The starting design is an antibody Fv modelled against a double-stranded DNA-binding domain-containing protein from Sarcocystidae. It lies across helical parts of the target and the loop between them. The structures and binding outcomes described here all come from computation, and none has been tested by experiment.

Target sequence: MQPEEFAAAARGGFGGDAEKAKAAEAQEAMRQQMEEQRRIMLRAVLTPEAQERLHRIQLVKADKAREVETLILQSAQRGRIADKVDEATLIELLQQTSAATAAKNQPKVTVRLGL

Starting design: VH: EVQLQQSGPELVKPGASVKMSCKASGYTFTSSIIHWVKQKPGQGLEWIGYINPKNGDTKYNEKFKGKATLTSDKSSSTAYMELSSLTSEDSAVYYCARIPLFDYWGQGTLVTVSA VL: DIVMTQSPATLSVTPGDRVSLSCRASQSVDNVLHWYRQKSHESPRLLIKYADKRESGIPSRFSGSGSGSDFTLSINSVEPEDVGVYYCQNDWNDPTTFGSGTKLEIK

This is the structural model for those sequences.
Amino acid sequence: MQPEEFAAAARGGFGGDAEKAKAAEAQEAMRQQMEEQRRIMLRAVLTPEAQERLHRIQLVKADKAREVETLILQSAQRGRIADKVDEATLIELLQQTSAATAAKNQPKVTVRLGL
Amino acid sequence: EVQLQQSGPELVKPGASVKMSCKASGYTFTSSIIHWVKQKPGQGLEWIGYINPKNGDTKYNEKFKGKATLTSDKSSSTAYMELSSLTSEDSAVYYCARIPLFDYWGQGTLVTVSA
Amino acid sequence: DIVMTQSPATLSVTPGDRVSLSCRASQSVDNVLHWYRQKSHESPRLLIKYADKRESGIPSRFSGSGSGSDFTLSINSVEPEDVGVYYCQNDWNDPTTFGSGTKLEIK
């Protein structure tokens, strides 16, 4: 963020396009940083074979892949994973995973990453 | 098919010890921690502790320190729990479980402590 | 230790009823809360993990909601096979702790 752009956004009651562009850039940078951290953490808890399998599933069933990734990371953060998740364990988990979210948890807002 | 097969019922005298087993099959034994859970007749569930079969690390509910000892044997894919200095308060069904990333429970081992 | 309080202790219903089972934690457990059902003479079975993630093979009539310290398991049309005791589990810290259970009965 350039100081001049920040100052212009702060002063411009009219500068809506520049202010929106700067806010969108900051949100995109934050999103990219969070995705990088997620990727680093997943690499630490998955074997290479499991990572490759999960990447292939992400290409065809992105929502399911994301859900399983989240479950693995949550379990790892709670100390509930004995060893790196191998391909066989990943396949077992994919067979047992489903989403149970109620419809009213989907407001008309954009994707969660754009919050 | 994933299974946790527990040893049969035990009838024991107060002051004795009992060692029960939980044999795992259908998955990589060292990839998941094994929880142990107590349930007295007609009552709720109580967590005893877990063992990490990869390295033998254990975590105990403080209430069960000195009462329960958790071990495992990689070569037989079996987890064990020993209960010492038995009293009538130890009469219960004891479960081994691979939860909550997965949902696999043993069938339970009934321990009856009879004076 | 985090105390998990379930209510009601017993719930008697007619098939087809919508029911809600309450679980309250003595302090925040974020979303690290799981729900089990135990039928008579059986091992517990996982229904919902992490507050709202339904386990594979669990019918869609079961749903979970809540975060922090207040959680609800909902069954939107009770079936006769839903008879059993329902337990919530705090898994946010050690020791992991279970609620005292809600017994679901069919009239």

Heavy- and light-chain residues carry the prefixes H: and L:, target residues carry none, and numbering is sequential along each chain. In CDR-H3, H:L101 and H:F102 cover a patch around L71 and L93, while H:R98 forms a salt bridge with E92. The target's loop offers R80 to L:D91 and L:D94, A82 to H:N52, and D83 to H:K54. CDR-L2 reaches Q96 and S98.

The first trial combines H:S31L with H:Y104F. The serine grazes A82, D83 and T89, and the tyrosine packs against Q96 and hydrogen-bonds to it. The variant is predicted to bind more weakly, and it cannot be placed reliably on the target. Both mutations remove a hydroxyl beside polar residues, so either could be responsible.

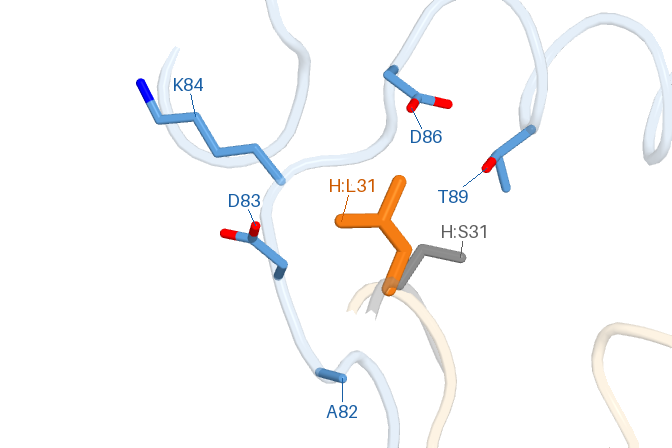
H:S31L overlaid on the baseline pose near A82, D83 and T89, with the old side chain gray, the new one orange and target residues blue. Each close-up shows one of several predicted models, with close polar atoms joined by dashes; the discussion ignores those that don't recur across predictions.

Trial 2 pairs H:Y50S with H:N52T in CDR-H2. The tyrosine only brushes G79 and R80, whereas the asparagine rests on A82 and hydrogen-bonds to its backbone. Predicted binding is much weaker, with no dependable pose. Threonine may be too short to keep the backbone bond, though losing the aromatic ring could also matter.

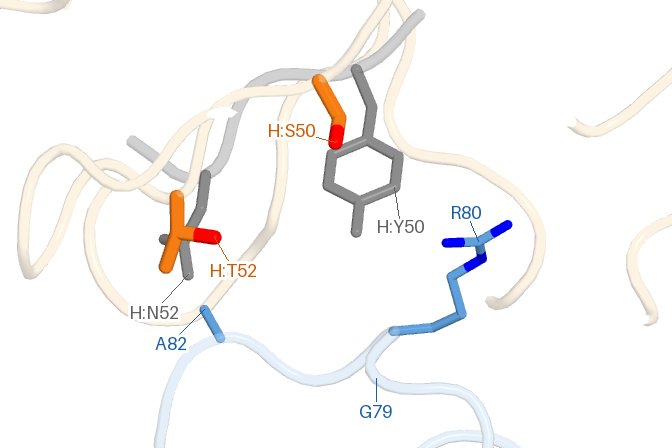
H:N52T and H:Y50S beside G79, R80 and A82.

Trial 3 introduces H:L101I and H:Y104L, replacing the leucine that sits against L71, S75 and L93 and the tyrosine bonded to Q96. The combination is computed to be unfavorable and leaves the binding mode uncertain. Isoleucine branches closer to the backbone and may fit the patch less well, while leucine cannot supply the tyrosine's hydrogen bond.

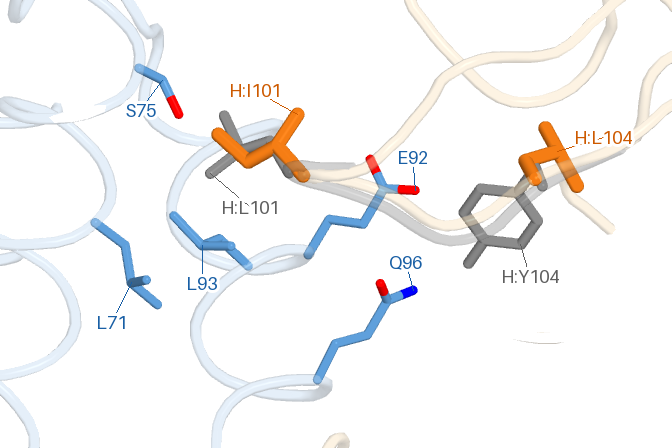
H:L101I and H:Y104L overlaid on the baseline pose, with L71, S75, E92, L93 and Q96.

In trial 4, H:F102Y alters the ring lying against T89, E92, L93 and Q96, and L:D94W replaces a salt-bridge partner of R80. The modelled interaction gets far weaker, and no convincing pose emerges. The added hydroxyl or the bulky tryptophan may be hard to accommodate, and a charge pair is sacrificed as well.

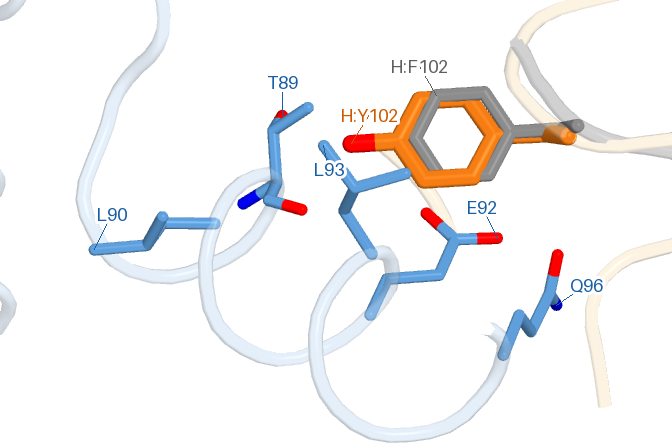
H:F102Y overlaid on the baseline pose among T89, E92, L93 and Q96.

Trial 5 tests H:Y50L, at the light contact with G79 and R80, together with H:L101A, at the L71, S75 and L93 patch. The pair is predicted to weaken binding. The pose is again unresolved, but alanine would plausibly leave much of that hydrophobic patch uncovered.

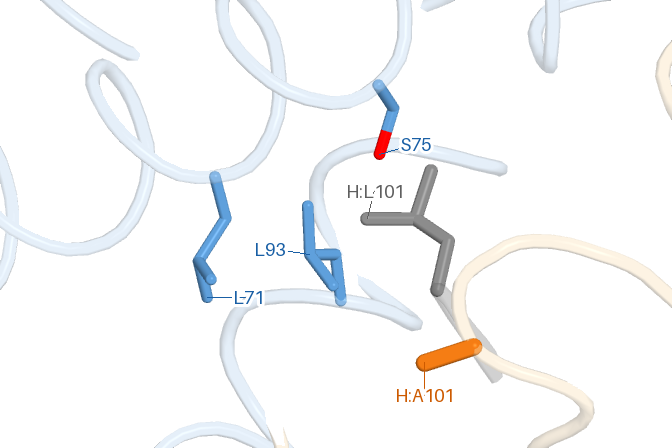
H:L101A overlaid on the baseline pose, facing L71, S75 and L93.

Trial 6 makes L:R54L and L:E55Q in CDR-L2. The arginine's backbone hydrogen-bonds to S98, and the glutamate lies at the fringe of Q96 and S98. This variant is predicted to bind more tightly and becomes the baseline. L:L54 merely skims S98 and T101, but L:Q55 gains a hydrogen bond to Q96. Neutral side chains may suit this uncharged stretch, although the two effects cannot be separated.

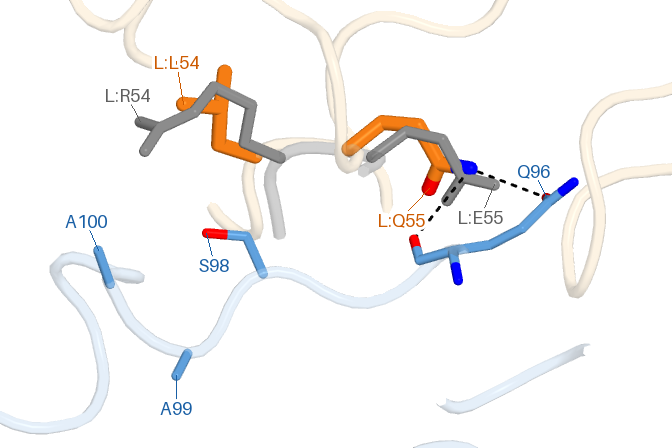
L:R54L and L:E55Q near Q96, S98, A99 and A100.

Trial 7 is the single mutation H:I33L, at a CDR-H1 residue that packs against R80 and A82. The modelled interaction gets stronger, so the leucine is kept. It touches the same two residues, while H:F102 loses contact with Q96. The contacts do not explain the gain, though leucine's shape may fit the loop more comfortably.

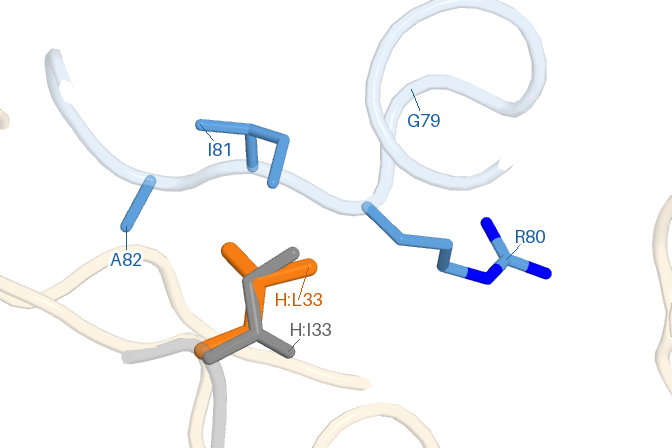
H:I33L against the loop from G79 to A82.

Trial 8 joins H:S32Y with H:P100I. The serine scarcely reaches A82, and the proline has no persistent target contact. The result is computed to be strongly unfavorable. The tyrosine packs on T89 and hydrogen-bonds to it, the isoleucine grazes S75, and L:Y50 bonds to the S75 backbone. However, L:Q55 and L:S56 lose hydrogen bonds to Q96, suggesting that the added bulk disturbs the fit elsewhere.

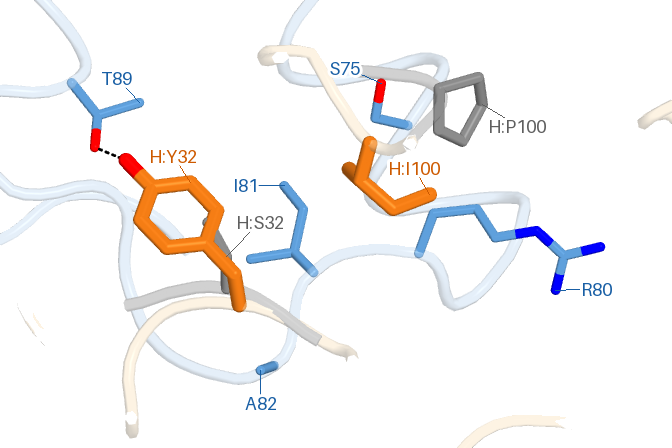
H:S32Y and H:P100I with S75, R80, A82 and T89.

Trial 9 makes H:P53A and H:I99G, at two positions without steady target contact. Predicted binding is far weaker, and the Fv finds no reliable placement. Both mutations increase backbone freedom, so the original residues may help hold CDR-H2 and CDR-H3 in shape.

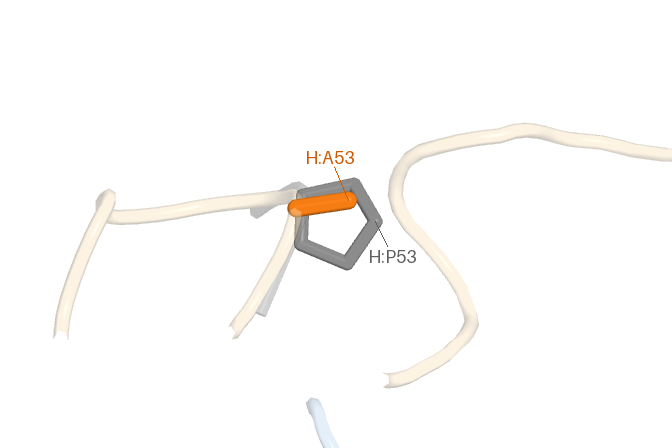
H:P53A, with no target residue close enough to be drawn.

Trial 10 returns to H:L101I, now with H:D103S. The leucine contacts L71, S75 and L93, and the aspartate just reaches Q96. The variant is predicted to bind more weakly. Isoleucine keeps L71 and L93 but gives up S75, the serine makes no lasting contact, and a bond from the L:W92 backbone to R78 disappears. With trials 3 and 5, this suggests a preference for leucine at H:101, although that position is never mutated alone.

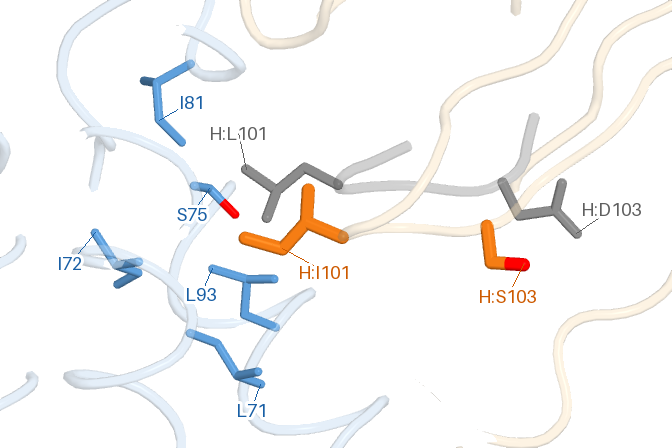
H:L101I and H:D103S, with L71, I72, S75 and L93.

Trial 11 applies H:S32Y by itself to the serine bordering A82. It is predicted to weaken binding greatly. The tyrosine packs on T89 and hydrogen-bonds to E92, but H:F102 loses both T89 and L93. The ring seems to compete with CDR-H3 for space, and this mutation alone could account for the outcome of trial 8.

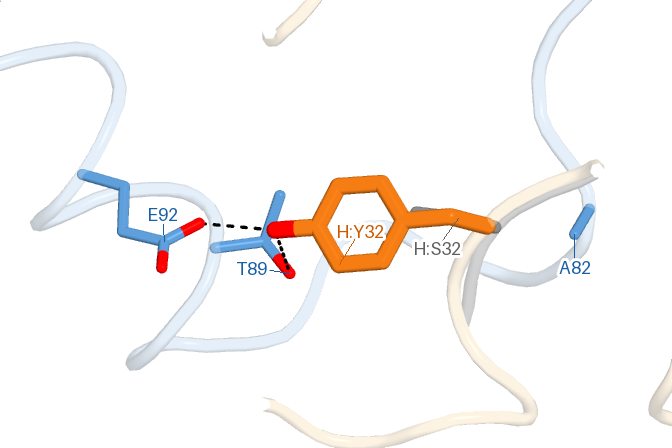
H:S32Y beside A82, T89 and E92.

Trial 12, H:I34L, changes a residue with no regular target contact. Predicted binding is essentially unchanged, and the baseline stays. The leucine also makes no steady contact, while L:S56 now bonds to the Q96 backbone through its side chain instead of its own backbone. A conservative swap off the interface appears to be tolerated.

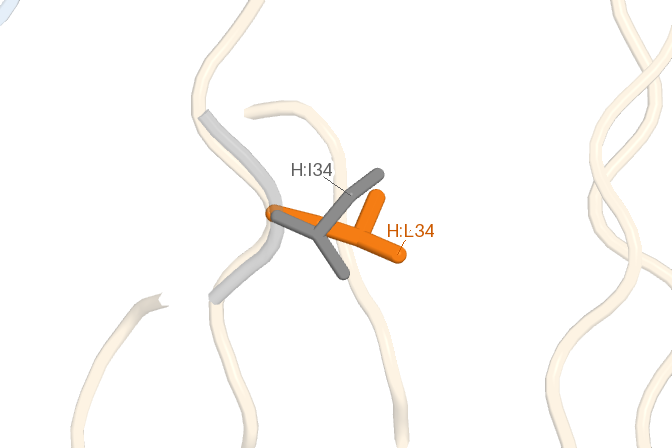
H:I34L, with no target residue within drawing range.

Trial 13 combines L:K49M with L:S56N. The framework lysine packs against L71, and the serine lies on Q96 and bonds to the backbones of Q95 and Q96. The modelled interaction stays about as strong, so neither mutation is adopted. Asparagine preserves the serine's contacts, methionine only brushes L71, and the pose shifts, with L:Q55 losing its bond to Q96. Either small polar residue seems adequate at L:56.

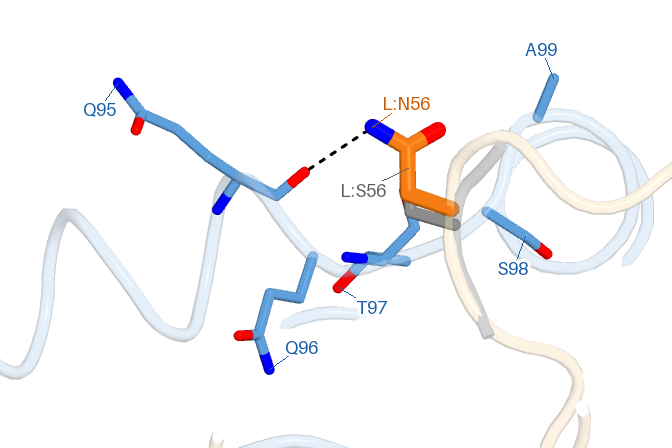
L:S56N alongside Q95, Q96, T97 and S98.

In trial 14, H:F102L replaces the ring against T89, E92 and L93, and L:T96I replaces a threonine that grazes R80. Together they are predicted to strengthen binding, and both enter the baseline. The leucine retains E92 and L93, and the isoleucine packs on R80. New hydrogen bonds link the H:D103 backbone to Q96 and H:Y104 to E92, while those from L:Q55 to Q96 and L:W92 to R78 are lost. A smaller side chain may let CDR-H3 settle closer, or isoleucine may better support the arginine's aliphatic stem.

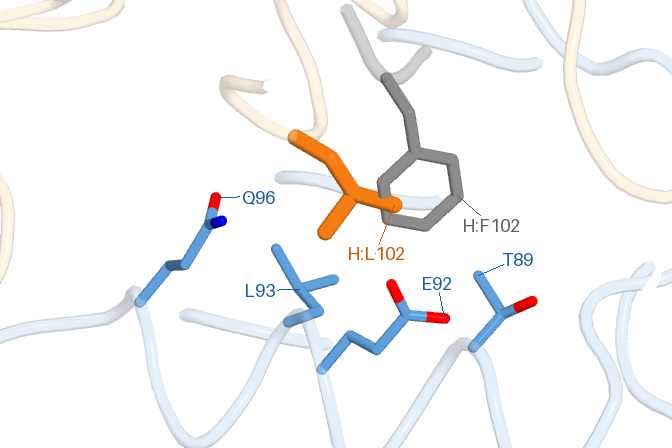
H:F102L among T89, E92, L93 and Q96.

Trial 15 pairs H:S32T with H:N52A. The serine is in marginal contact with A82, while the asparagine packs on it and bonds to its backbone. Predicted binding is weaker. Threonine skims A82 and T89, and alanine hardly reaches A82. The missing hydrogen bond is a likely cause, consistent with trial 2.

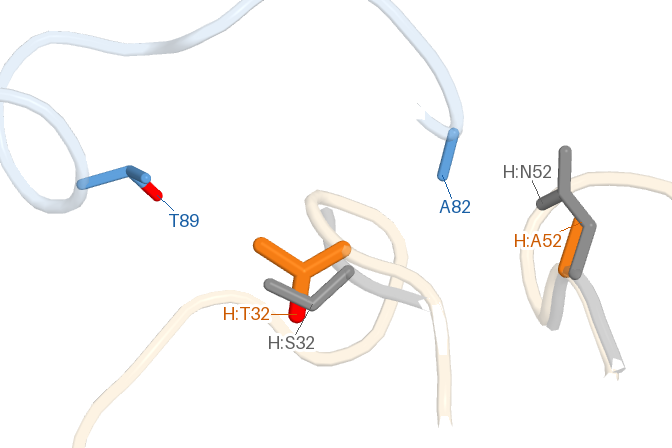
H:N52A and H:S32T near A82 and T89.

Trial 16 makes H:K54R and L:I96Y. The lysine packs on D83 and forms a salt bridge with it, and the isoleucine lies against R80. The pair is computed to be roughly neutral and is not retained. Arginine still touches D83 but trades the salt bridge for a bond to the A82 backbone. Tyrosine packs on R80 and hydrogen-bonds to it, while L:D94 loses its salt bridge there, so gains and losses may cancel.

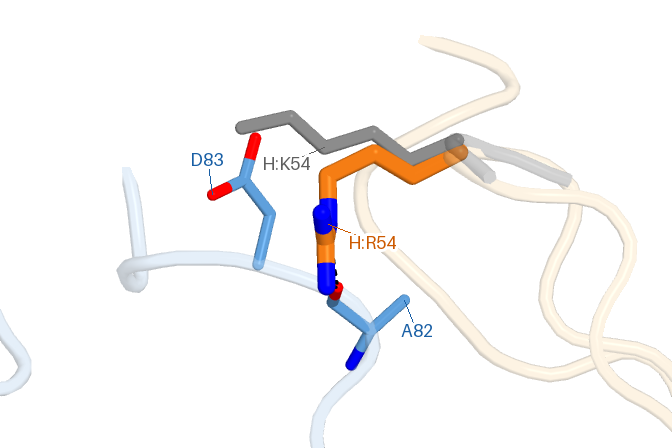
H:K54R next to A82 and D83.

The best design overall is that of trial 14, carrying H:I33L, H:F102L, L:R54L, L:E55Q and L:T96I. It has a confidently modelled interface and is predicted to bind far more tightly than the starting design.

Final design: VH: EVQLQQSGPELVKPGASVKMSCKASGYTFTSSLIHWVKQKPGQGLEWIGYINPKNGDTKYNEKFKGKATLTSDKSSSTAYMELSSLTSEDSAVYYCARIPLLDYWGQGTLVTVSA VL: DIVMTQSPATLSVTPGDRVSLSCRASQSVDNVLHWYRQKSHESPRLLIKYADKLQSGIPSRFSGSGSGSDFTLSINSVEPEDVGVYYCQNDWNDPITFGSGTKLEIK

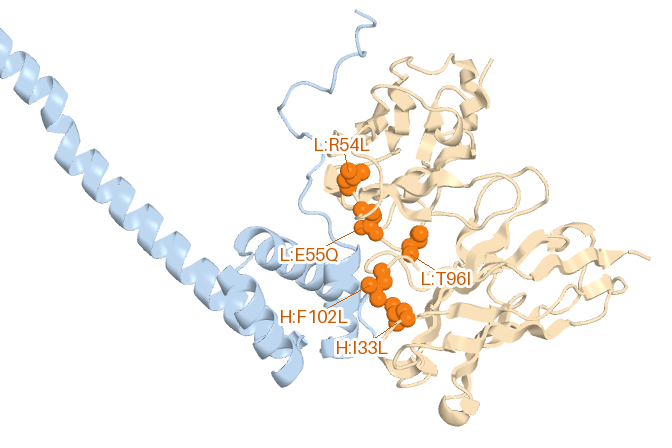
The final complex, with the target pale blue, the binder pale orange and side chains that differ from the start as orange spheres.

For this target, the predictions favor leucines at H:101 and H:102 over the L71 and L93 patch, with H:R98 and H:Y104 engaging E92. They favor surrounding R80 with acidic partners at L:91 and L:94 and aliphatic packing from H:L33 and L:I96. The rest of that loop suits an asparagine at H:52 for the A82 backbone and a basic residue at H:54 beside D83. At the margins, L:Y50 holds L71, Q74 and R78, and a small polar residue at L:56 meets the backbone of Q95 and Q96.

The clearest thing to avoid is tyrosine at H:32, whose new contacts come with a large predicted loss. Paired mutations also argue, less directly, against shortening or β-branching H:101 and H:52, removing the H:104 hydroxyl, and loosening the loops at H:P53 and H:I99.